Edits to a nanobody against an allophanate hydrolase-related protein

The target is an allophanate hydrolase-related protein from Propionibacteriaceae; the chain used here may be one domain of it. The binder is a nanobody, a single antibody domain that usually reaches its target through three loops, CDR1, CDR2 and CDR3. Residues are numbered sequentially along each chain.

Target sequence: MGETSPDVEVAVVGAHLSGMPLNHQLVEAEASLVVRSHTAPRYRLFDLGLEPARPGLVRDVANGTVIEVEVWALSEAAFGRFVNLLASPLAMGHIELTDGRWVNGFVCEPYALGSATDISSCGGWRRYVSQGAVHK

Starting nanobody: QVQLQESGGGLVQAGGSLRLSCAASGSTFSDNLVTWYRQAPGKQREWVATMLSSGGTLYASSVEGRFTLSRDNAKNTVYLQMNSLKPEDTAVYYCNLKIGTYSYWGQGTQVTVSS

Backbone model:
């Protein structure tokens, strides 16, 4: 185990969750799962209507809720390469977690929200996708 | 070069107490966020407690009321006092120091609670 260098951590909320289609990008970067956690109750989650399917996470202090996340650790170099895979409307920001930490994480640019569906009541992307697959 | 060393683990009877220590070199705990996690064999790592840079504390519901964090800035050490220990508290306990976006981990200390 490479424990002589610091890790950089990233919170993922959608397609990069374990079991989801883009998780392989983290695995191929030799990232490791640190913890399954939740955001502080200040976030909203949107289905952006994109292909491939991806959510948008937005901080909303007044109307937010708790959203499922996974925190993954990777080297600084791997983190840089991972960030380079991001495409608009996703961007790297900082996400407040229920454990009090603020961690790098994917957030959504506001321009994409006008046609997006608020799915915050599902509590997370994993649950939302499983419900959609059942309701085809 | 930041290094963390956990200590204070061991074997204890249910209902007993232990105090874990996390000592840092190469940086300080003041103004930085310190978190304790634990991991039992075959289980996911779980959050235990956080000391915020302000000195405030947060606890997982499974340990709240039983575990207490404290910090000694002169010794550059954070302590986790664990009271009323239960067999389900058995795990390797890890200290994590977050400096900016970088995360540093100790090697862990084993806590074993026998019934």
């Amino acid at each position: 185990m490479g424990e002589t260098s610091p890790d950089v951590e990233v919170a993922v909320v959608g397609a990069h969750l374990s079991g989801m289609p883009l998780n392989h990008q983290l695995v191929e970067a030799e990232a490791s799962l640190v913890v399954r956690s939740h955001t502080a109750p200040r976030y909203r989650l949107f289905d952006l209507g994109l292909e491939p399917a991806r959510p948008g996470l937005v901080r909303d202090v007044a109307n937010g809720t708790v959203i499922e996340v996974e925190v993954w650790a990777l080297s600084e170099a791997a983190f840089g390469r991972f960030v380079n895979l991001l495409a608009s409307p996703l961007a790297m920001g900082h996400i407040e977690l229920t454990d009090g930490r603020w961690v790098n994480g994917f957030v959504c640019e506001p321009y994409a929200l006008g046609s997006a569906t608020d799915i915050s009541s599902c509590g997370g992307w994993r649950r939302y996708v499983s419900q959609g697959a059942v309701h085809k | 070069q930041v290094q963390l060393q956990e200590s204070g683990g061991g074997l204890v009877q249910a209902g007993g107490s232990l105090r874990l220590s996390c000592a840092a070199s190469g940086s300080t705990f003041s103004d930085n966020l310190v978190t304790w996690y634990r991991q039992a064999p075959g289980k996911q790592r779980e959050w235990v407690a956080t000391m915020l840079s302000s000195g405030g504390t947060l606890y997982a519901s499974s340990v709240e009321g039983r575990f207490t964090l404290s910090r000694d800035n002169a010794k550059n050490t954070v302590y986790l006092q664990m009271n009323s220990l239960k067999p389900e508290d058995t795990a390797v306990y890890y200290c994590n120091l977050k400096i900016g976006t970088y995360s540093y981990w100790g090697q862990g200390t084993q806590v074993t609670v026998s019934s």

The site on the target is built mostly from strands: D7, V8 and E9; the stretch L33 to R36; H94; and the stretch G100 to N104. Loop residues E3, P6, T98 and D99 and the helix residue E76 lie around them. It is a mixed surface, with acids (D7, E9, E76, D99), two arginines (R36, R101) and greasy or aromatic patches (P6, V34, W102, V103).

Every structure was modelled, and every effect was computed from the predicted interface, not measured. Whether any of these designs binds is unknown. Each mutant was built on the running best, which changed only when a mutant ranked higher. The starting nanobody was the first running best, and the model could not place it reliably on the target.

Mutant 1. Three edits were made together: T50D in CDR2, and N96R and Y104F toward either end of CDR3. With no reliable placement for the start, the old contacts of these residues were unknown. The mutant came out behind in the prediction, so the start was kept. It had no trustworthy placement either, so the contacts could not say why, or which edit was responsible.

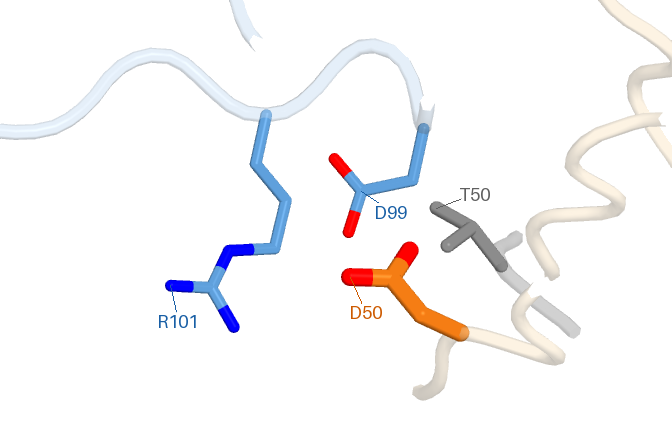
The T50D edit in CDR2, old side chain gray and new one orange, with target residues D99 and R101 in blue. These views use one predicted model apiece and draw its polar contacts as dashes; the text follows the consensus of the predictions, so the two can differ.

Mutant 2. Three CDR3 edits came next, K98Q/T101M/Y102W, again from a start whose contacts could not be read. The mutant ranked far higher and became the running best. Now there was an interface to describe: the Q98 side chain hydrogen-bonded to the backbone of the target's W102, M101 packed against H94, W102, V103 and N104, and the binder's W102 packed on P6 and E76 while hydrogen-bonding to E76. The likely reason is a better match of greasy and polar groups, but the three edits could not be separated here.

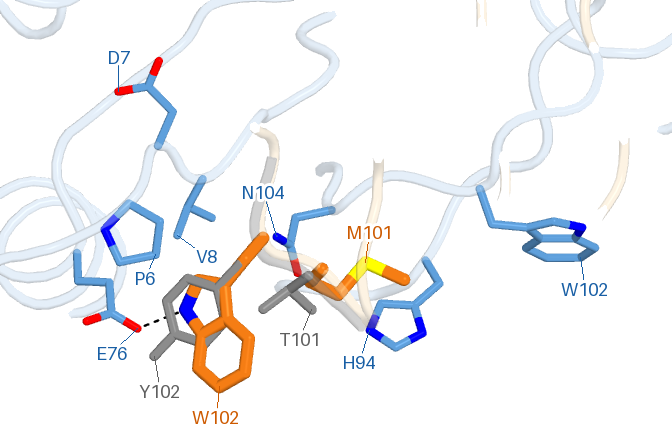
The T101M and Y102W edits, shown with target residues P6, D7, V8, E76, H94, W102 and N104.

Mutant 3. The edit was S103L, late in CDR3. S103 paired backbone to backbone with the target's D7, packed on D7 and E9, and hydrogen-bonded to E9. The mutant fell far behind in the prediction, and the running best stood. The reliable placement was lost. Leucine cannot offer a side-chain hydrogen bond, and it would put a greasy group beside two acids, which probably suited this spot badly.

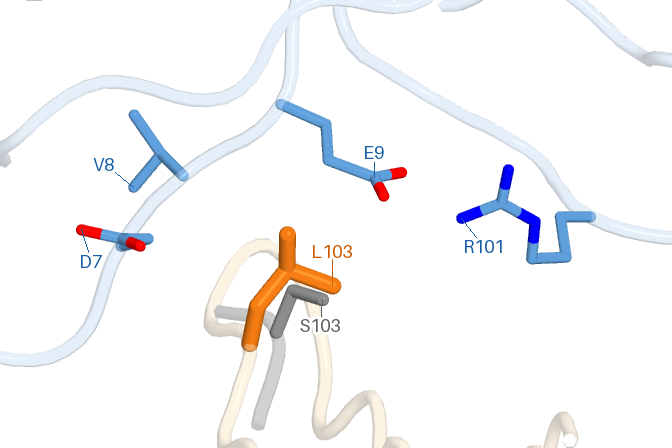
The S103L edit beside target residues D7, V8, E9 and R101.

Mutant 4. Q98R changed one of the CDR3 positions edited earlier. The Q98 side chain hydrogen-bonded to the backbone of the target's W102. Arginine there was predicted to be strongly deleterious, and Q98 was retained. The model no longer gave a dependable placement. One plausible cause is charge: the new arginine would have sat near the target's own R101, and like charges repel.

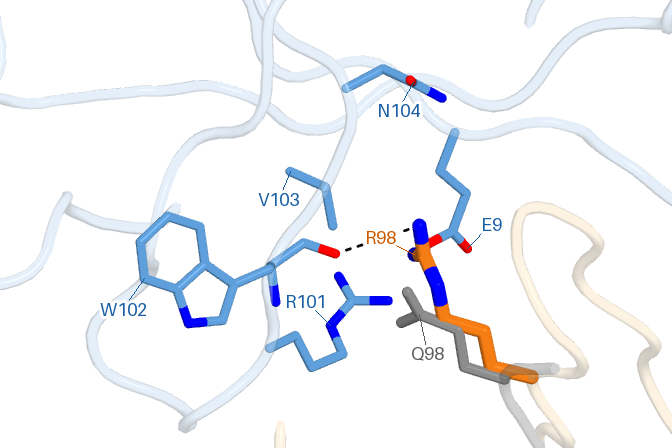
The Q98R edit, with target residues E9, R101, W102, V103 and N104 around it.

Mutant 5. L58N lay at the edge of CDR2, where L58 made only slight contact with the target's D99 and G100. The mutant ranked lower, and the running best did not change. N58 had no lasting contact with the target. The shorter, polar side chain probably gave up what little greasy contact leucine had supplied.

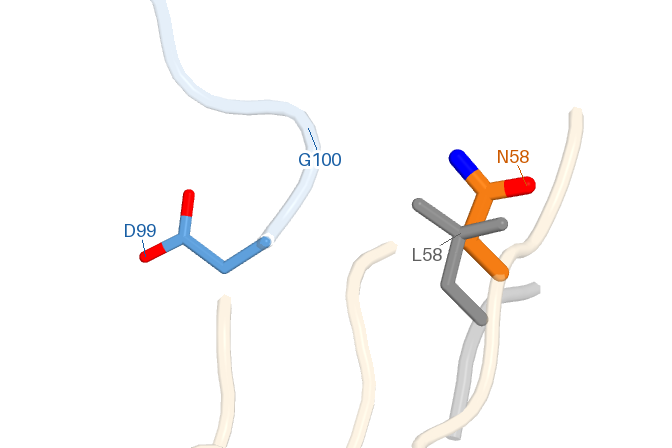
The L58N edit near target residues D99 and G100.

Mutant 6. G100R replaced the binder's own G100, in the middle of CDR3, which had no lasting contact with the target. The mutant came out ahead in the prediction and became the running best. Yet R100 made no lasting contact either, so the contacts did not explain the gain.

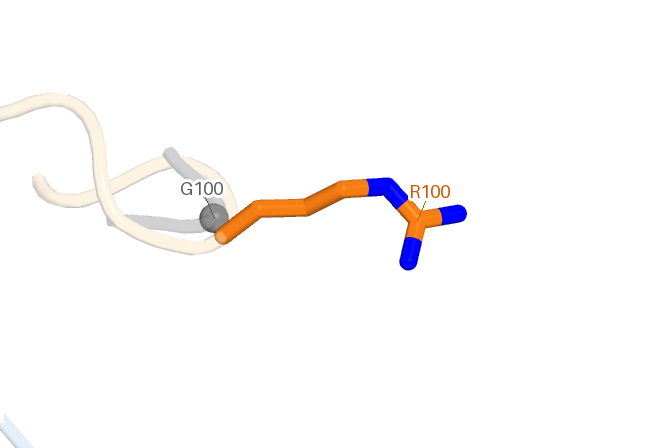
The G100R edit in CDR3, with no target residue close enough to be drawn.

Mutant 7. N96L was made near the start of CDR3, where N96 lightly brushed the target's E9 and R101. This edit was predicted to be beneficial, and it was carried forward. L96 packed on R101. Elsewhere, Q98 gained a hydrogen bond to R101, while the binder's W105 lost one to E9. Leucine's greasy side chain could probably pack on the carbon chain of the arginine better than polar asparagine did.

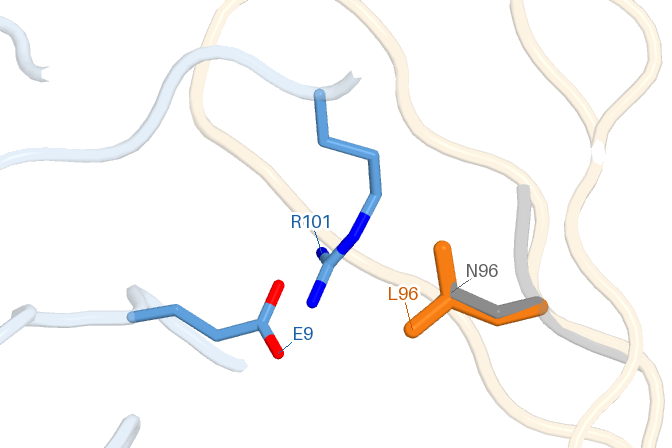
The N96L edit with target residues E9 and R101.

Mutant 8. S103R returned to the serine that paired with D7 through its backbone and hydrogen-bonded to E9, packing on E9 as well. The mutant ranked far lower and was set aside. This happened even though R103 kept the backbone pairing, packed on D7 and E9, and formed salt bridges with both acids. Those contacts look favorable on paper, so they did not explain the loss; perhaps the spot had little room for a side chain much larger than serine.

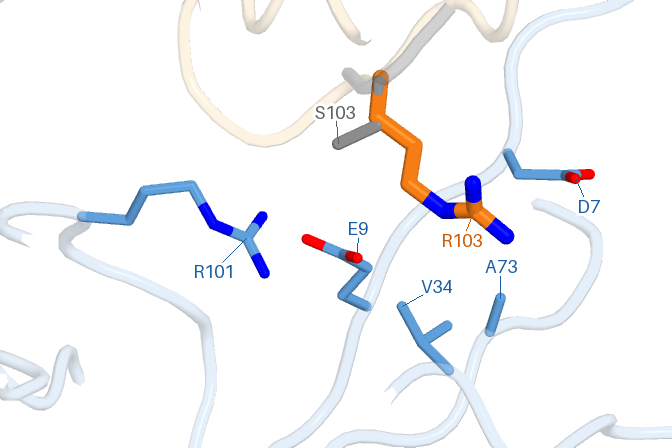
The S103R edit among target residues D7, E9, V34, A73 and R101.

Mutant 9. T50I swapped a CDR2 threonine whose side chain hydrogen-bonded to the backbone of the target's D99. The mutant came out far behind in the prediction, leaving the running best in place. No dependable placement remained. Isoleucine has no polar group in its side chain, so it could not have made that hydrogen bond, which is the likely reason.

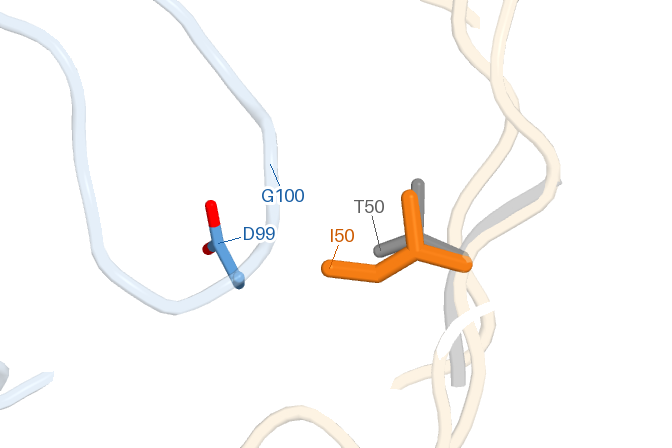
The T50I edit, laid onto the earlier design's pose, with target residues D99 and G100.

Mutant 10. S53P was also in CDR2, at a serine with no lasting contact with the target. The edit was predicted to be neutral, and S53 stayed. P53 made no lasting contact either, which fits a position that plays little direct part in the interface.

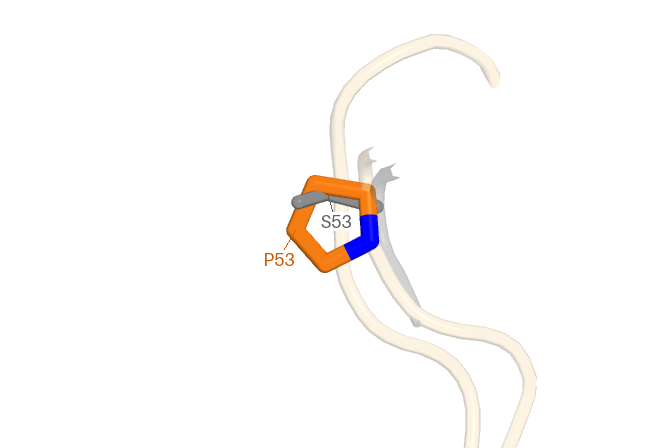
The S53P edit in CDR2, with no target residue close enough to be drawn.

Mutant 11. W102Y put back the starting residue at a CDR3 position where the binder's W102 packed on P6 and E76 and hydrogen-bonded to E76. The mutant ranked about level, and tryptophan was kept. Y102 still packed on P6 and E76, added V8, and held the hydrogen bond to E76. Both side chains are aromatic and can hydrogen-bond, so either could probably do the job.

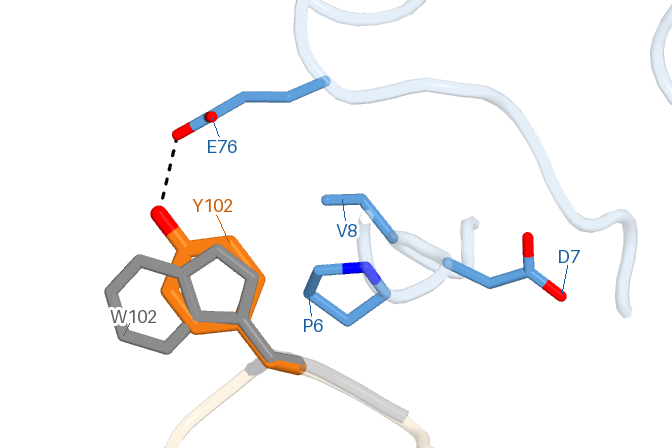
The W102Y edit against target residues P6, D7, V8 and E76.

Mutant 12. L52N was an edit in CDR2, where L52 packed on the target's G100. The prediction showed no real change, and the running best was retained. N52 lost that lasting contact, which suggests the packing had contributed little.

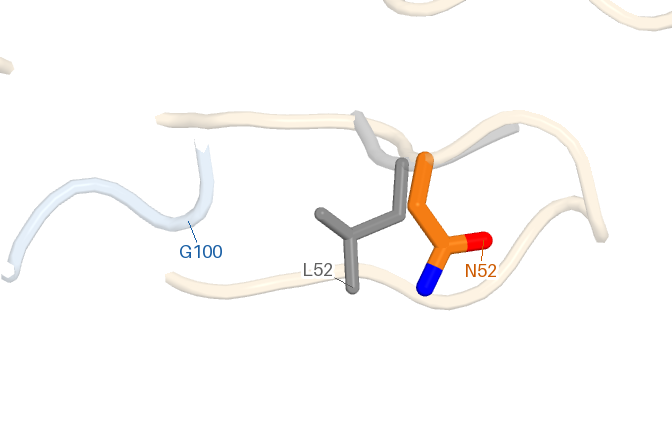
The L52N edit beside the target's G100.

Mutant 13. L33Q was in CDR1, at a leucine packed on the target's R101. It was predicted to be neutral, so the binder's L33 remained. Q33 still packed on R101, and S103 now also packed on D7. Glutamine is long enough to cover much of the same surface, which may be why little changed.

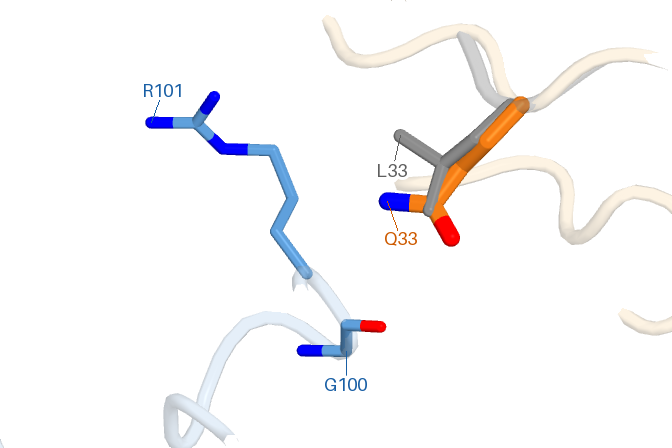
The L33Q edit with target residues G100 and R101.

Mutant 14. W102K placed a charged side chain where tryptophan packed on P6 and E76 and hydrogen-bonded to E76. The mutant ranked lower and was not carried forward. K102 still packed on P6 and E76 and formed a salt bridge with E76, but the hydrogen bond from Q98 to R101 disappeared. The new charge pairing apparently did not make up for losing the aromatic ring.

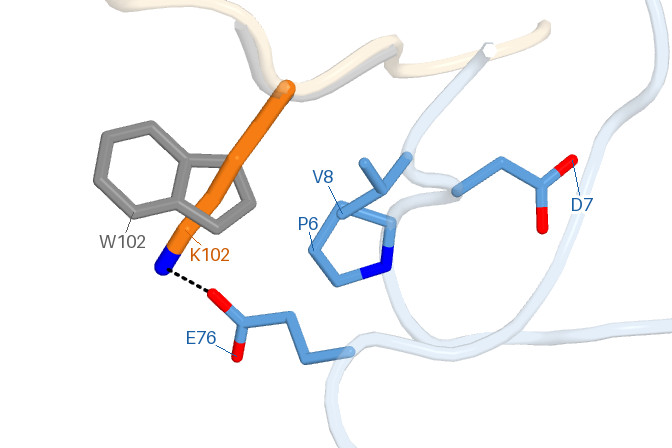
The W102K edit with target residues P6, D7, V8 and E76.

Mutant 15. L52V shortened the CDR2 leucine that packed on the target's G100. It came out level in the prediction, and leucine was kept. V52 made only slight contact with G100, again a sign that this packing mattered little.

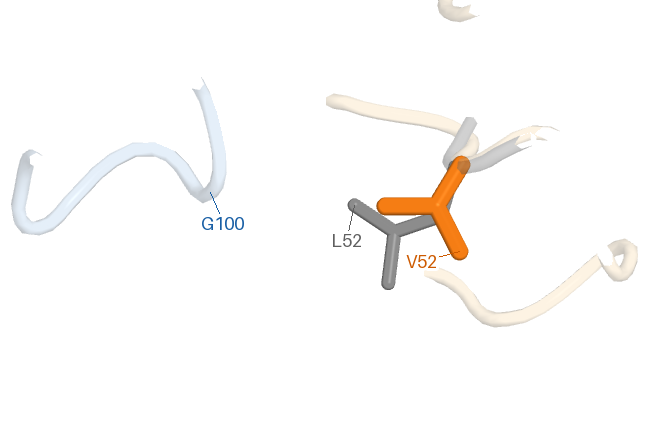
The L52V edit beside the target's G100.

Mutant 16. M101L exchanged one greasy CDR3 side chain for another. M101 packed on H94, W102, V103 and N104. The edit was predicted to be neutral, and methionine stayed. L101 kept its packing on H94 and V103 but not on the other two. A greasy side chain of similar size was probably enough.

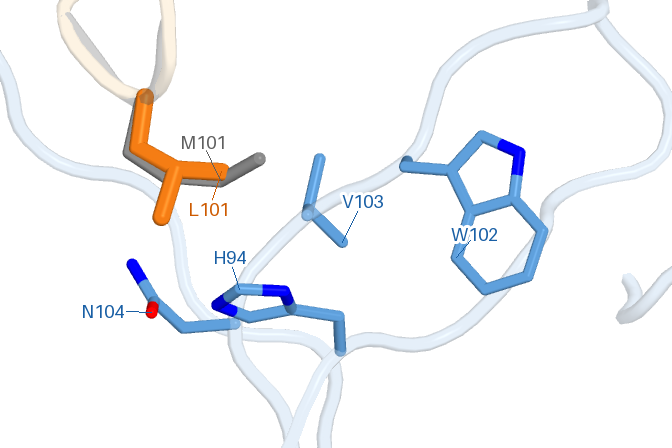
The M101L edit with target residues H94, W102, V103 and N104.

Mutant 17. T50V went back to the threonine that hydrogen-bonded to the backbone of D99. The mutant was predicted to be strongly deleterious, and T50 was kept. V50 made only slight contact with D99. Valine has nearly the same shape as threonine but no hydroxyl group, so the missing hydrogen bond is the likeliest cause.

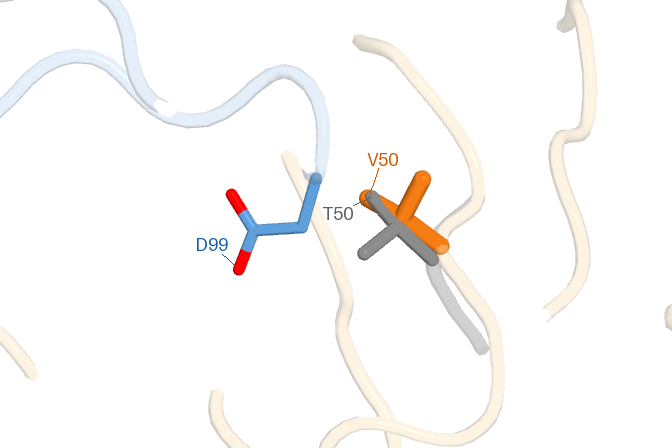
The T50V edit beside the target's D99.

The overall best was the design reached with N96L. It differed from the start by N96L/K98Q/G100R/T101M/Y102W, and was predicted to be far better than the start, with a confidently modelled interface.

Overall best design: QVQLQESGGGLVQAGGSLRLSCAASGSTFSDNLVTWYRQAPGKQREWVATMLSSGGTLYASSVEGRFTLSRDNAKNTVYLQMNSLKPEDTAVYYCLLQIRMWSYWGQGTQVTVSS

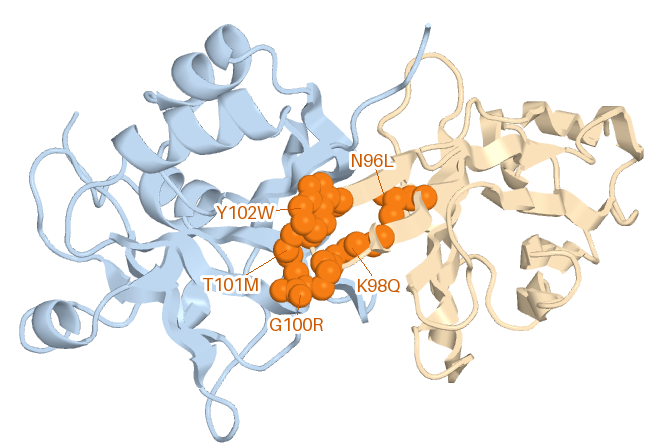
The whole modelled complex, target in pale blue and nanobody in pale orange, with the side chains that differ from the start as orange spheres.

What this target wants from a binder, as far as the predictions go, is a CDR3 that matches its mixed surface, helped by one polar anchor in CDR2.

The clearest demand was at position 50. The predictions favored threonine, whose side chain reached the backbone of D99; isoleucine and valine, which cannot make that bond, both fell far behind. Aspartate was tried there only alongside other edits, so its own effect is unknown. Position 103 favored a small, polar serine next to D7 and E9. Leucine and arginine both did badly, so opposite charge alone was no remedy.

Position 98 favored an uncharged side chain that can hydrogen-bond, such as glutamine, near R101 and the backbone of W102; arginine was strongly disfavored. Position 102 favored an aromatic side chain that can also hydrogen-bond to E76, with tryptophan and tyrosine about equal and lysine worse. Position 101 accepted methionine or leucine against H94 and V103. How much each of K98Q, T101M and Y102W gave to their joint gain remains open, though the near tie between W102 and Y102 hints that Y102W was not the main source.

At position 96, leucine was favored over asparagine, packing on R101. Arginine at position 100 also helped, for reasons the contacts did not show. Leucine was preferred to asparagine at position 58. Positions 33, 52 and 53 tolerated the changes tried, which may leave them free for other needs, such as solubility.

The modelled framework also took part: Y37 met V35, D99 and R101, Q44 met R36, W47 packed on D99, and W105 met D7 and V34. None of these was varied, so their importance is untested, and keeping them is the cautious choice. The main things to avoid are greasy replacements at position 50, bulky ones at 103, and added positive charge at 98 or 102.